Mutating a nanobody against a DUF35 domain-containing protein from Nitrososphaerota

Target, the DUF35 domain-containing protein: MTRFEDELSRNNFVCSKCMKCIHWVWPPSEFCNKCLGNVEWLHVPSNATLVEFSRKGDAYFCIAEFENSIRVIGTISEPISDLIPGQMLILEYCTYDKTPKFVFKIS

Starting nanobody, numbered sequentially along the chain: EVQLLESGGGEVQPGGSLRLSCAASGSTISSYFMSWYRQAPGKQREWVSTITTDGGTFYAESVKGRFTISRDNAKNTLYLQMSSLRAEDTAVYYCARDRWASGSGPFGIDYWGQGTLVTVKP

All structures here, and all verdicts on whether a mutation helps or harms binding, are computed rather than measured.

Step 1 mutates D to Y at position 54, in the binder's CDR2, and the variant ranks far worse than the starting design. D54 rests against target F61, whereas the tyrosine variant cannot be placed reliably on the target. The added bulk or the lost negative charge may be responsible. The starting design remains the incumbent.

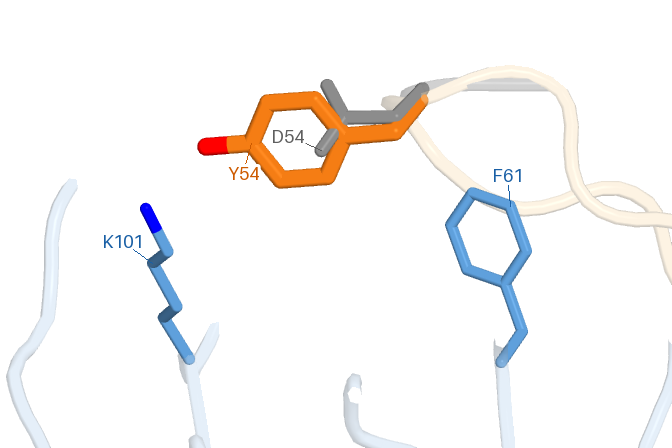
D to Y at position 54, overlaid on the earlier pose, with the old side chain gray, the new one orange, and target F61 and K101 blue. Dashes in these pictures mark polar contacts in a single prediction; some don't hold up in repeat predictions, and the text doesn't count them.

Step 2 combines F to H at position 58 in CDR2 with S to Q at position 102 in CDR3. Predicted affinity decreases sharply. Binder F58 lies across target E52, F53, S54, F61, C62, I63 and I73, all in strands, while binder S102 only grazes target R71. The variant has no dependable pose. A more polar ring may suit this largely hydrophobic patch poorly, but the two effects cannot be separated.

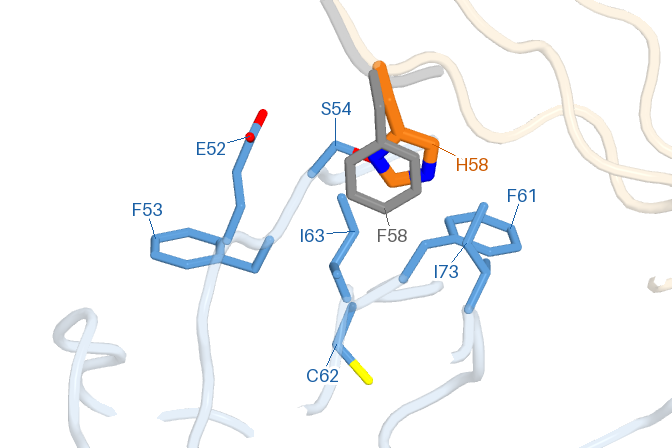
F to H at position 58, overlaid on the earlier pose near target F53, F61, I63 and I73.

Step 3 pairs F to V at position 33 in CDR1 with F to K at position 58, and scores far below the incumbent. Binder F33 normally contacts target I73 and T99, so both mutations remove a ring from around I73. No convincing complex emerges. Lost hydrophobic cover is a plausible cause, though neither mutation can be blamed alone.

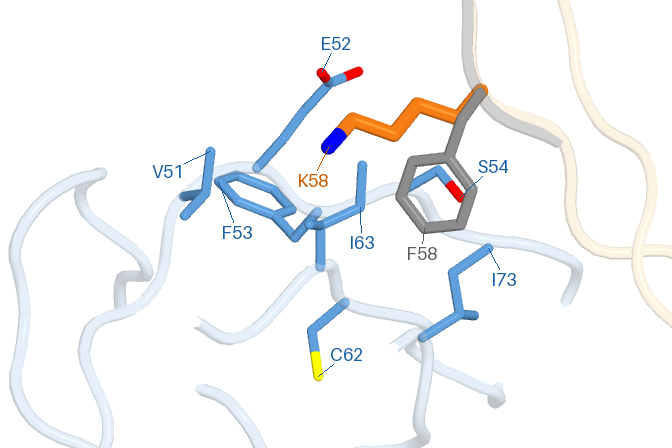
F to K at position 58, overlaid on the earlier pose beside target E52, F53, I63 and I73.

In step 4, A to G at position 101 in CDR3 outperforms the incumbent in silico. A101 makes a backbone-to-backbone hydrogen bond with target I73 and leans on target P100. Glycine merely brushes target V72 and I73, and binder F58 also loses its contact with target S54. These losses do not explain the gain; perhaps glycine lets the loop adopt a less strained shape. G101 is carried forward.

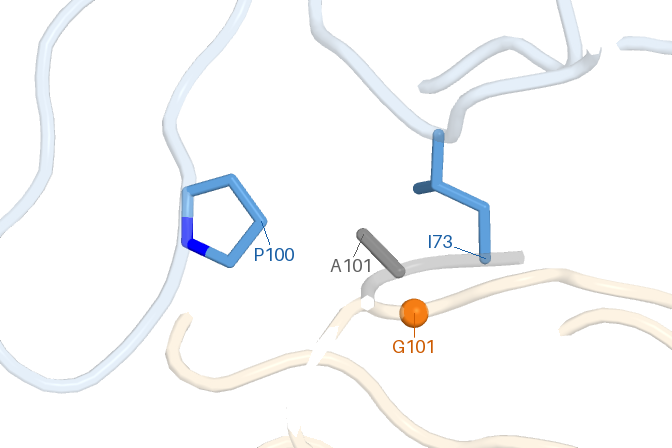
A to G at position 101, with target I73 and P100.

Step 5 changes T to I at position 52 in CDR2, and the design ranks worse. Threonine hardly reaches target F61 and I73, while isoleucine packs against both. That looks like a good hydrophobic match, so the contacts do not account for the result. The incumbent keeps T52.

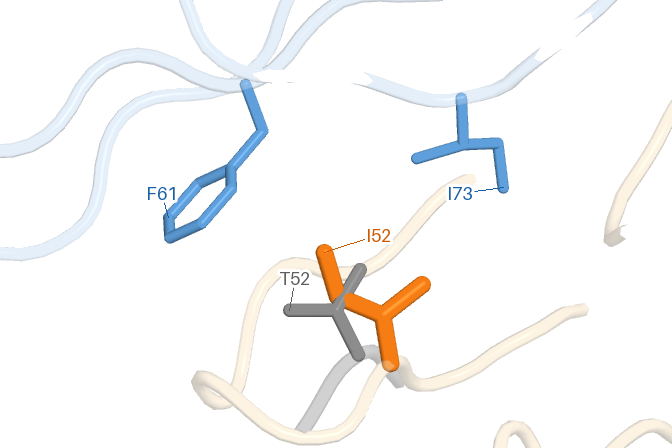
T to I at position 52, with target F61 and I73.

With step 6, W to F at position 100 in CDR3, predicted affinity increases greatly. Tryptophan contacts target F4, P27 and P28 and donates a hydrogen bond to target E5. Phenylalanine gives up that bond but keeps the packing and extends it to target W26 and P100. The salt bridge from binder R99 to target E5 also disappears. The smaller ring appears to fit these aromatic residues and prolines well enough to outweigh the polar losses. F100 joins the incumbent.

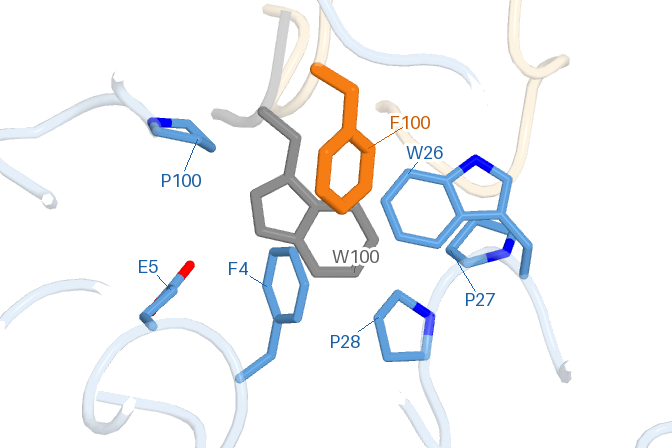
W to F at position 100, among target F4, E5, W26, P27, P28 and P100.

Step 7 introduces S to Q at position 31 in CDR1 and G to M at position 101. The pair underperforms heavily in silico. Where S31 only skims target K98 and T99, glutamine lies against K98 and hydrogen-bonds to it. Methionine restores the backbone bond to target I73 and contacts both I73 and P100. Binder R99 regains its salt bridge, but binder F33 loses target T99. The added contacts leave the drop unexplained, although it fits the idea that the loop prefers glycine at 101.

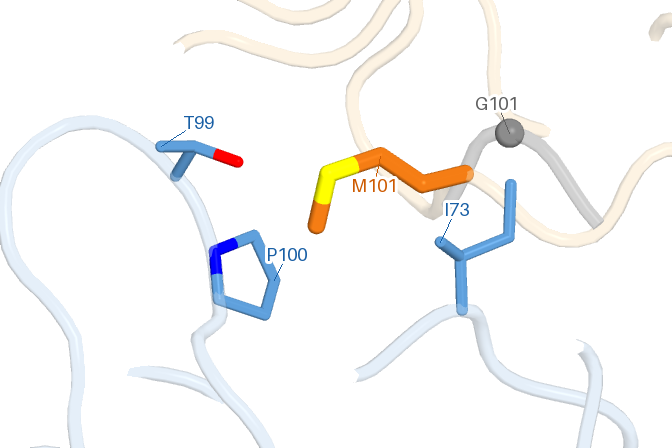
G to M at position 101, with target I73, T99 and P100.

Step 8 makes a single mutation, F to Y at position 58, and ranks far worse. The broad contact of F58 with the target's strands gives way to a complex that cannot be modelled with confidence. Since tyrosine adds only a hydroxyl, the site probably lacks room or a partner for a polar group at the ring's tip.

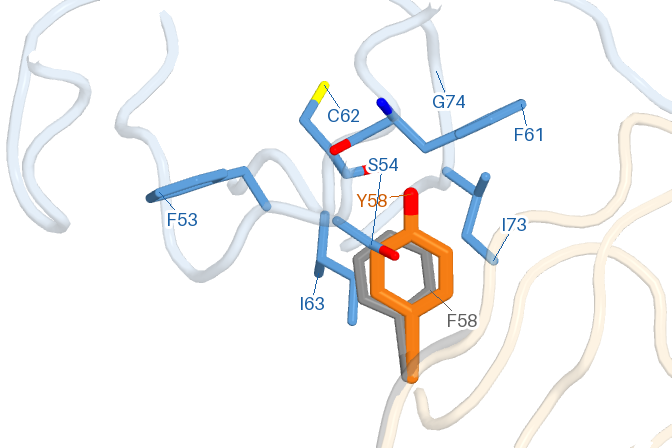
F to Y at position 58, overlaid on the earlier pose near target F53, F61, C62, I63 and I73.

In step 9, G to T at position 108 in CDR3 scores below the incumbent. Either residue makes only glancing contact with target P27, and the salt bridge between binder R99 and target E5 returns. The contacts offer no clear cause; a branched side chain may restrict the loop's backbone.

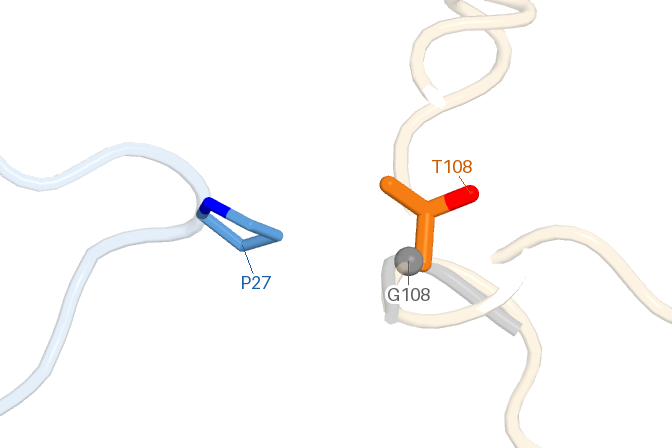
G to T at position 108, beside target P27.

Step 10 mutates S to K at position 102, and predicted affinity decreases steeply. In the incumbent, S102 now hydrogen-bonds to the backbone of target R71 and sits against R71 and V72. The lysine variant finds no reliable placement. A long, positive side chain seems ill suited to a close approach to the backbone beside an arginine.

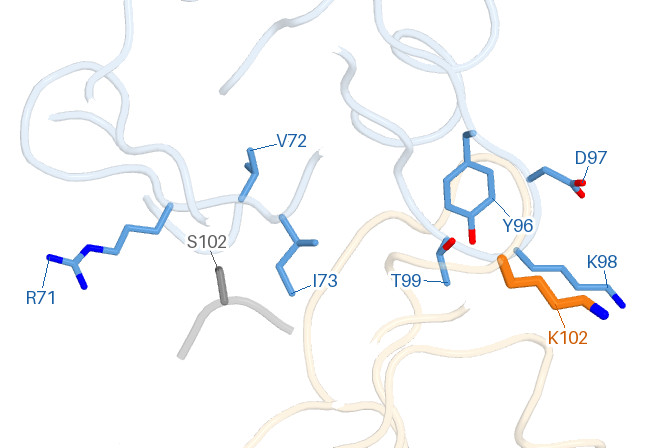
S to K at position 102, overlaid on the earlier pose near target R71, V72, I73 and K98.

Step 11 repeats T to I at position 52, and this time the design ranks better. T52 now contacts target I73; isoleucine keeps that contact and adds target F61, while binder S102 also comes to rest on I73. The only sequence difference from step 5 is F100 in place of W100, which suggests that the value of this hydrophobic contact depends on how CDR3 is seated. I52 is kept.

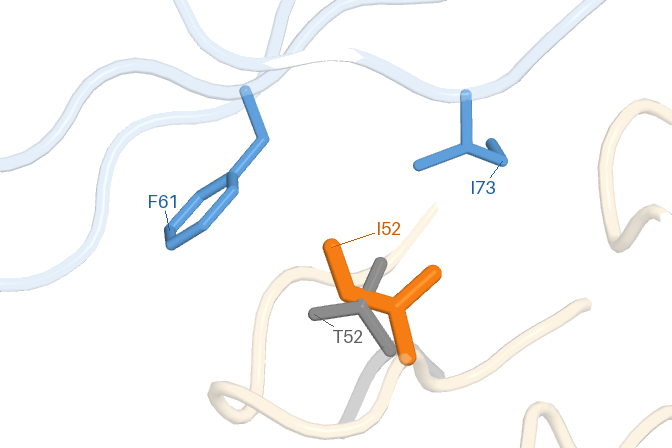
T to I at position 52, alongside target F61 and I73.

Step 12 couples G to R at position 56 in CDR2 with F to Y at position 100. The result scores far below the incumbent. Binder G56 lies at the fringe of target S54, K56 and F61, and binder F100 nestles among target F4, W26, P27 and P28. The variant yields no trustworthy pose. Arginine might be repelled by K56, or the hydroxyl might disturb the nonpolar cluster, and this step cannot distinguish the two.

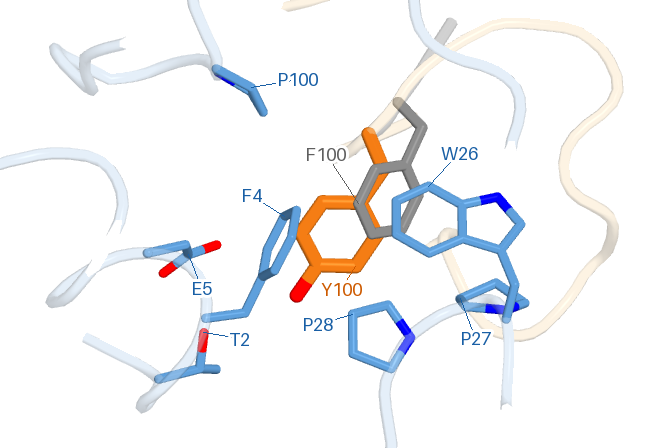
F to Y at position 100, with target F4, E5, W26, P27 and P28.

Step 13 brings D to E at position 54 together with G to A at position 56, and predicted affinity increases. Glutamate preserves both the negative charge and the contact with target F61. Alanine's methyl group settles against the same ring, which glycine scarcely reached. Slightly fuller packing around F61 is a reasonable explanation, but the credit belongs to the pair. Both mutations enter the incumbent.

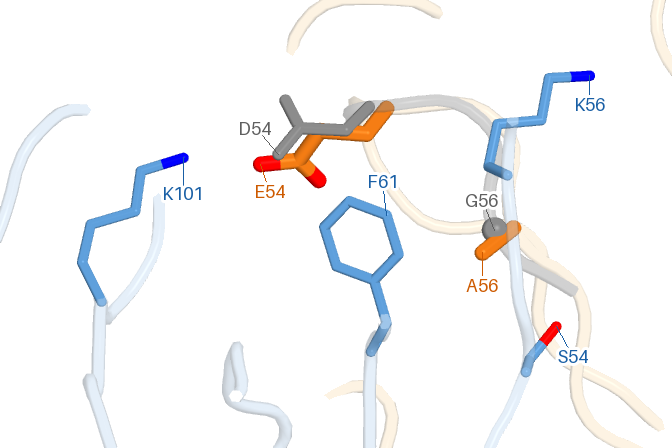
D to E at position 54 and G to A at position 56, with target S54, K56, F61 and K101.

In step 14, A to Y at position 56 underperforms by a wide margin in silico. Alanine contacts only target F61, whereas tyrosine spreads over target S54, R55, K56 and F61 and hydrogen-bonds to the K56 backbone. Binder F100 also gains target P100. Nothing in these contacts explains the loss, though accommodating so large a ring may strain CDR2.

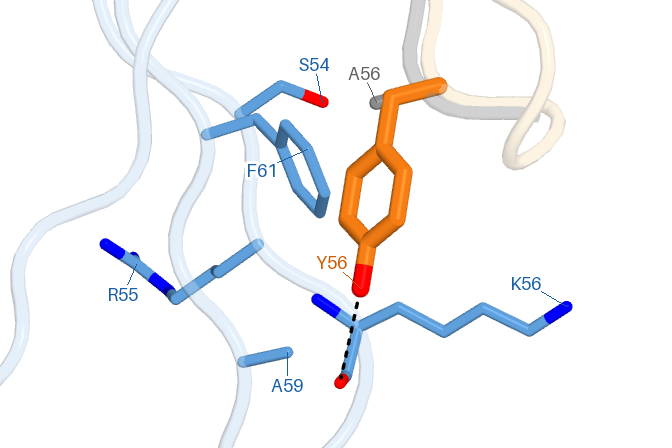
A to Y at position 56, with target S54, R55, K56 and F61.

Step 15 changes S to I at position 102 and ranks worse. Isoleucine touches target I63, R71 and I73, but lacks serine's hydrogen bond to the R71 backbone and its contact with V72. Binder S104 loses its hydrogen bonds to target W26 and R71, and binder F33 leaves target I73. A new hydrogen bond from binder T53 to target K101 and a contact between S104 and target P27 apparently fail to make up for the disrupted polar network.

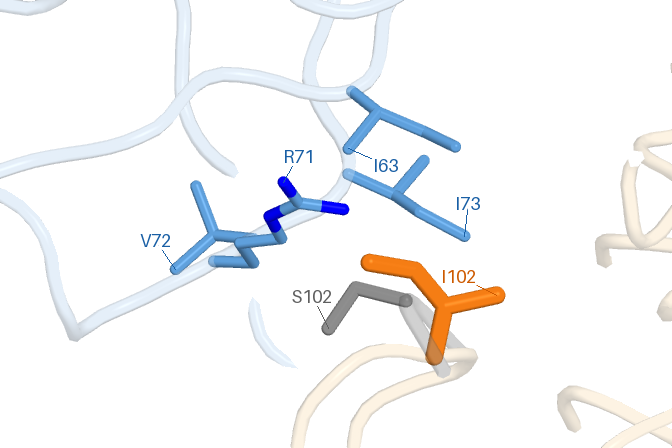
S to I at position 102, with target I63, R71, V72 and I73.

Step 16, R to W at position 99 in CDR3, scores far below the incumbent. Arginine is by now only loosely in touch with target T2, E5 and P100, and tryptophan presses against E5 and P100. Elsewhere, binder Y32, F33 and F100 lose contact with target K98, T99 and P28, respectively. The bulky ring seems to win its own contacts by displacing those of its neighbors.

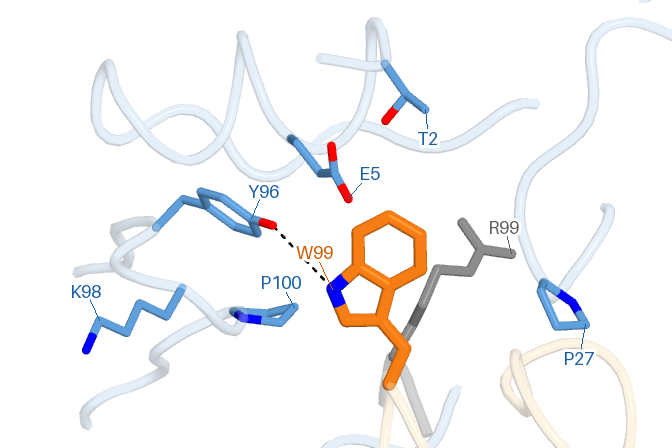
R to W at position 99, with target T2, E5, K98 and P100.

For step 17 the mutation is F to P at position 58, and predicted affinity decreases markedly. The ring spanning the target's strands is gone, and the model settles on no credible arrangement. Proline probably cannot cover the same surface and may also distort the binder's backbone.

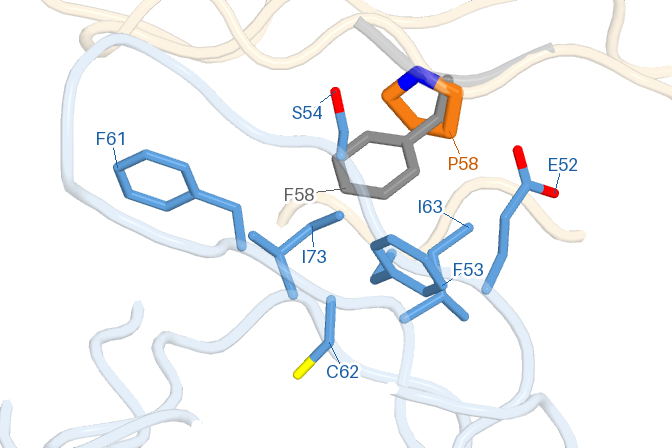
F to P at position 58, overlaid on the earlier pose near target F53, F61, I63 and I73.

Step 18 mutates S to L at position 104 in CDR3, which ranks far worse. Serine lies against target W26 and hydrogen-bonds both to it and to the backbone of target R71; leucine simply rests on R71. Binder S102 loses target V72 and I73, and binder Y32 loses target K98, although binder E54 gains a salt bridge to target K101. The small hydroxyl side chain likely anchors this stretch of loop in a way leucine cannot.

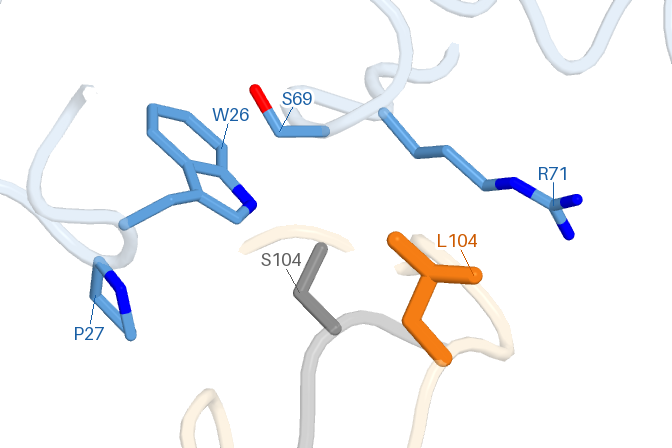
S to L at position 104, with target W26, P27, S69 and R71.

Step 19 combines E to K at position 54 with G to T at position 101, and underperforms severely in silico. In the incumbent, E54 contacts target F61 and G101 just grazes target I73; the variant's position on the target is uncertain. A positive charge near target K101 and a branched residue in place of glycine are both plausible causes, and neither is isolated.

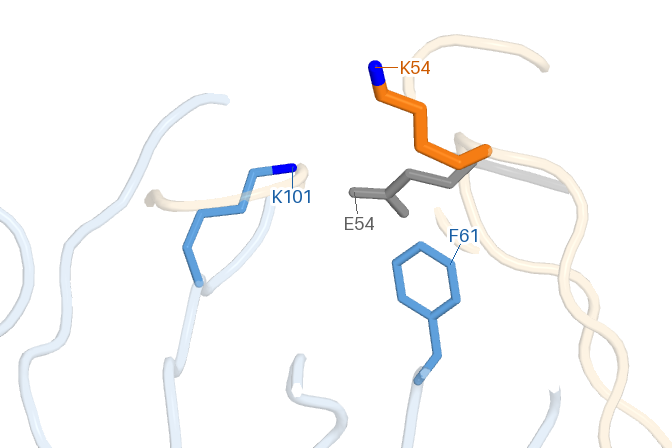
E to K at position 54, overlaid on the earlier pose beside target F61 and K101.

The best design is the incumbent from step 13, which ranks far better than the start and has a confidently predicted interface. It carries T to I at position 52, D to E at 54, G to A at 56, W to F at 100 and A to G at 101.

Final sequence: EVQLLESGGGEVQPGGSLRLSCAASGSTISSYFMSWYRQAPGKQREWVSTIITEGATFYAESVKGRFTISRDNAKNTLYLQMSSLRAEDTAVYYCARDRFGSGSGPFGIDYWGQGTLVTVKP

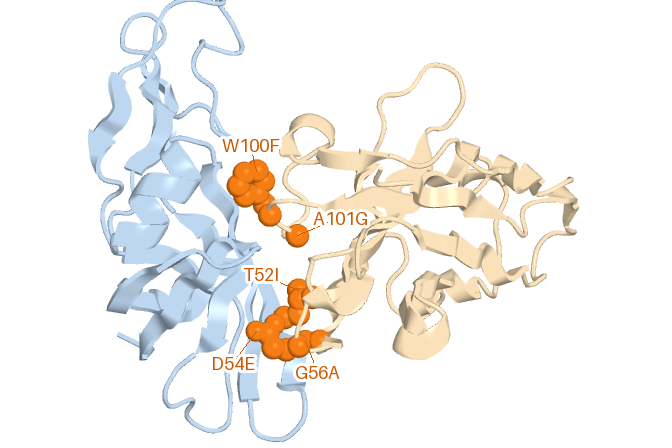
The whole final complex, with the target pale blue, the binder pale orange and the side chains that differ from the start as orange spheres.

The predictions favor a binder that covers two largely hydrophobic patches on this target. On the strands around target F61, I63 and I73, they favor phenylalanine at binder position 58, where even tyrosine fares badly. It is supported by binder F33, by isoleucine at 52 once F100 is present, and by the pairing of glutamate at 54 with a small alanine at 56. At the patch formed by target F4, W26, P27 and P28, they strongly favor phenylalanine over tryptophan at binder position 100, with binder F107 also resting on P27.

Along the rest of CDR3, the preference is for small residues: glycine at 101 and 108, and serines at 102 and 104 that hydrogen-bond to the target's R71 backbone, with S104 also bonding to target W26. The modelled interface further retains binder Y32 against target K98, a backbone hydrogen bond from binder T57 to target S54, and a salt bridge from the binder's framework K64 to target E52, though none of these is tested by mutation.

The predictions argue against large aromatic residues at binder positions 54, 56 and 99, any of the tested replacements for F58, and longer or hydrophobic side chains in place of the two serines. Every variant that adds a positive charge also ranks far worse, although only lysine at 102 is tested alone. Extra contacts are a poor guide in themselves: the favored side chains fit closely and leave the main hydrophobic contacts and the serine hydrogen bonds in place.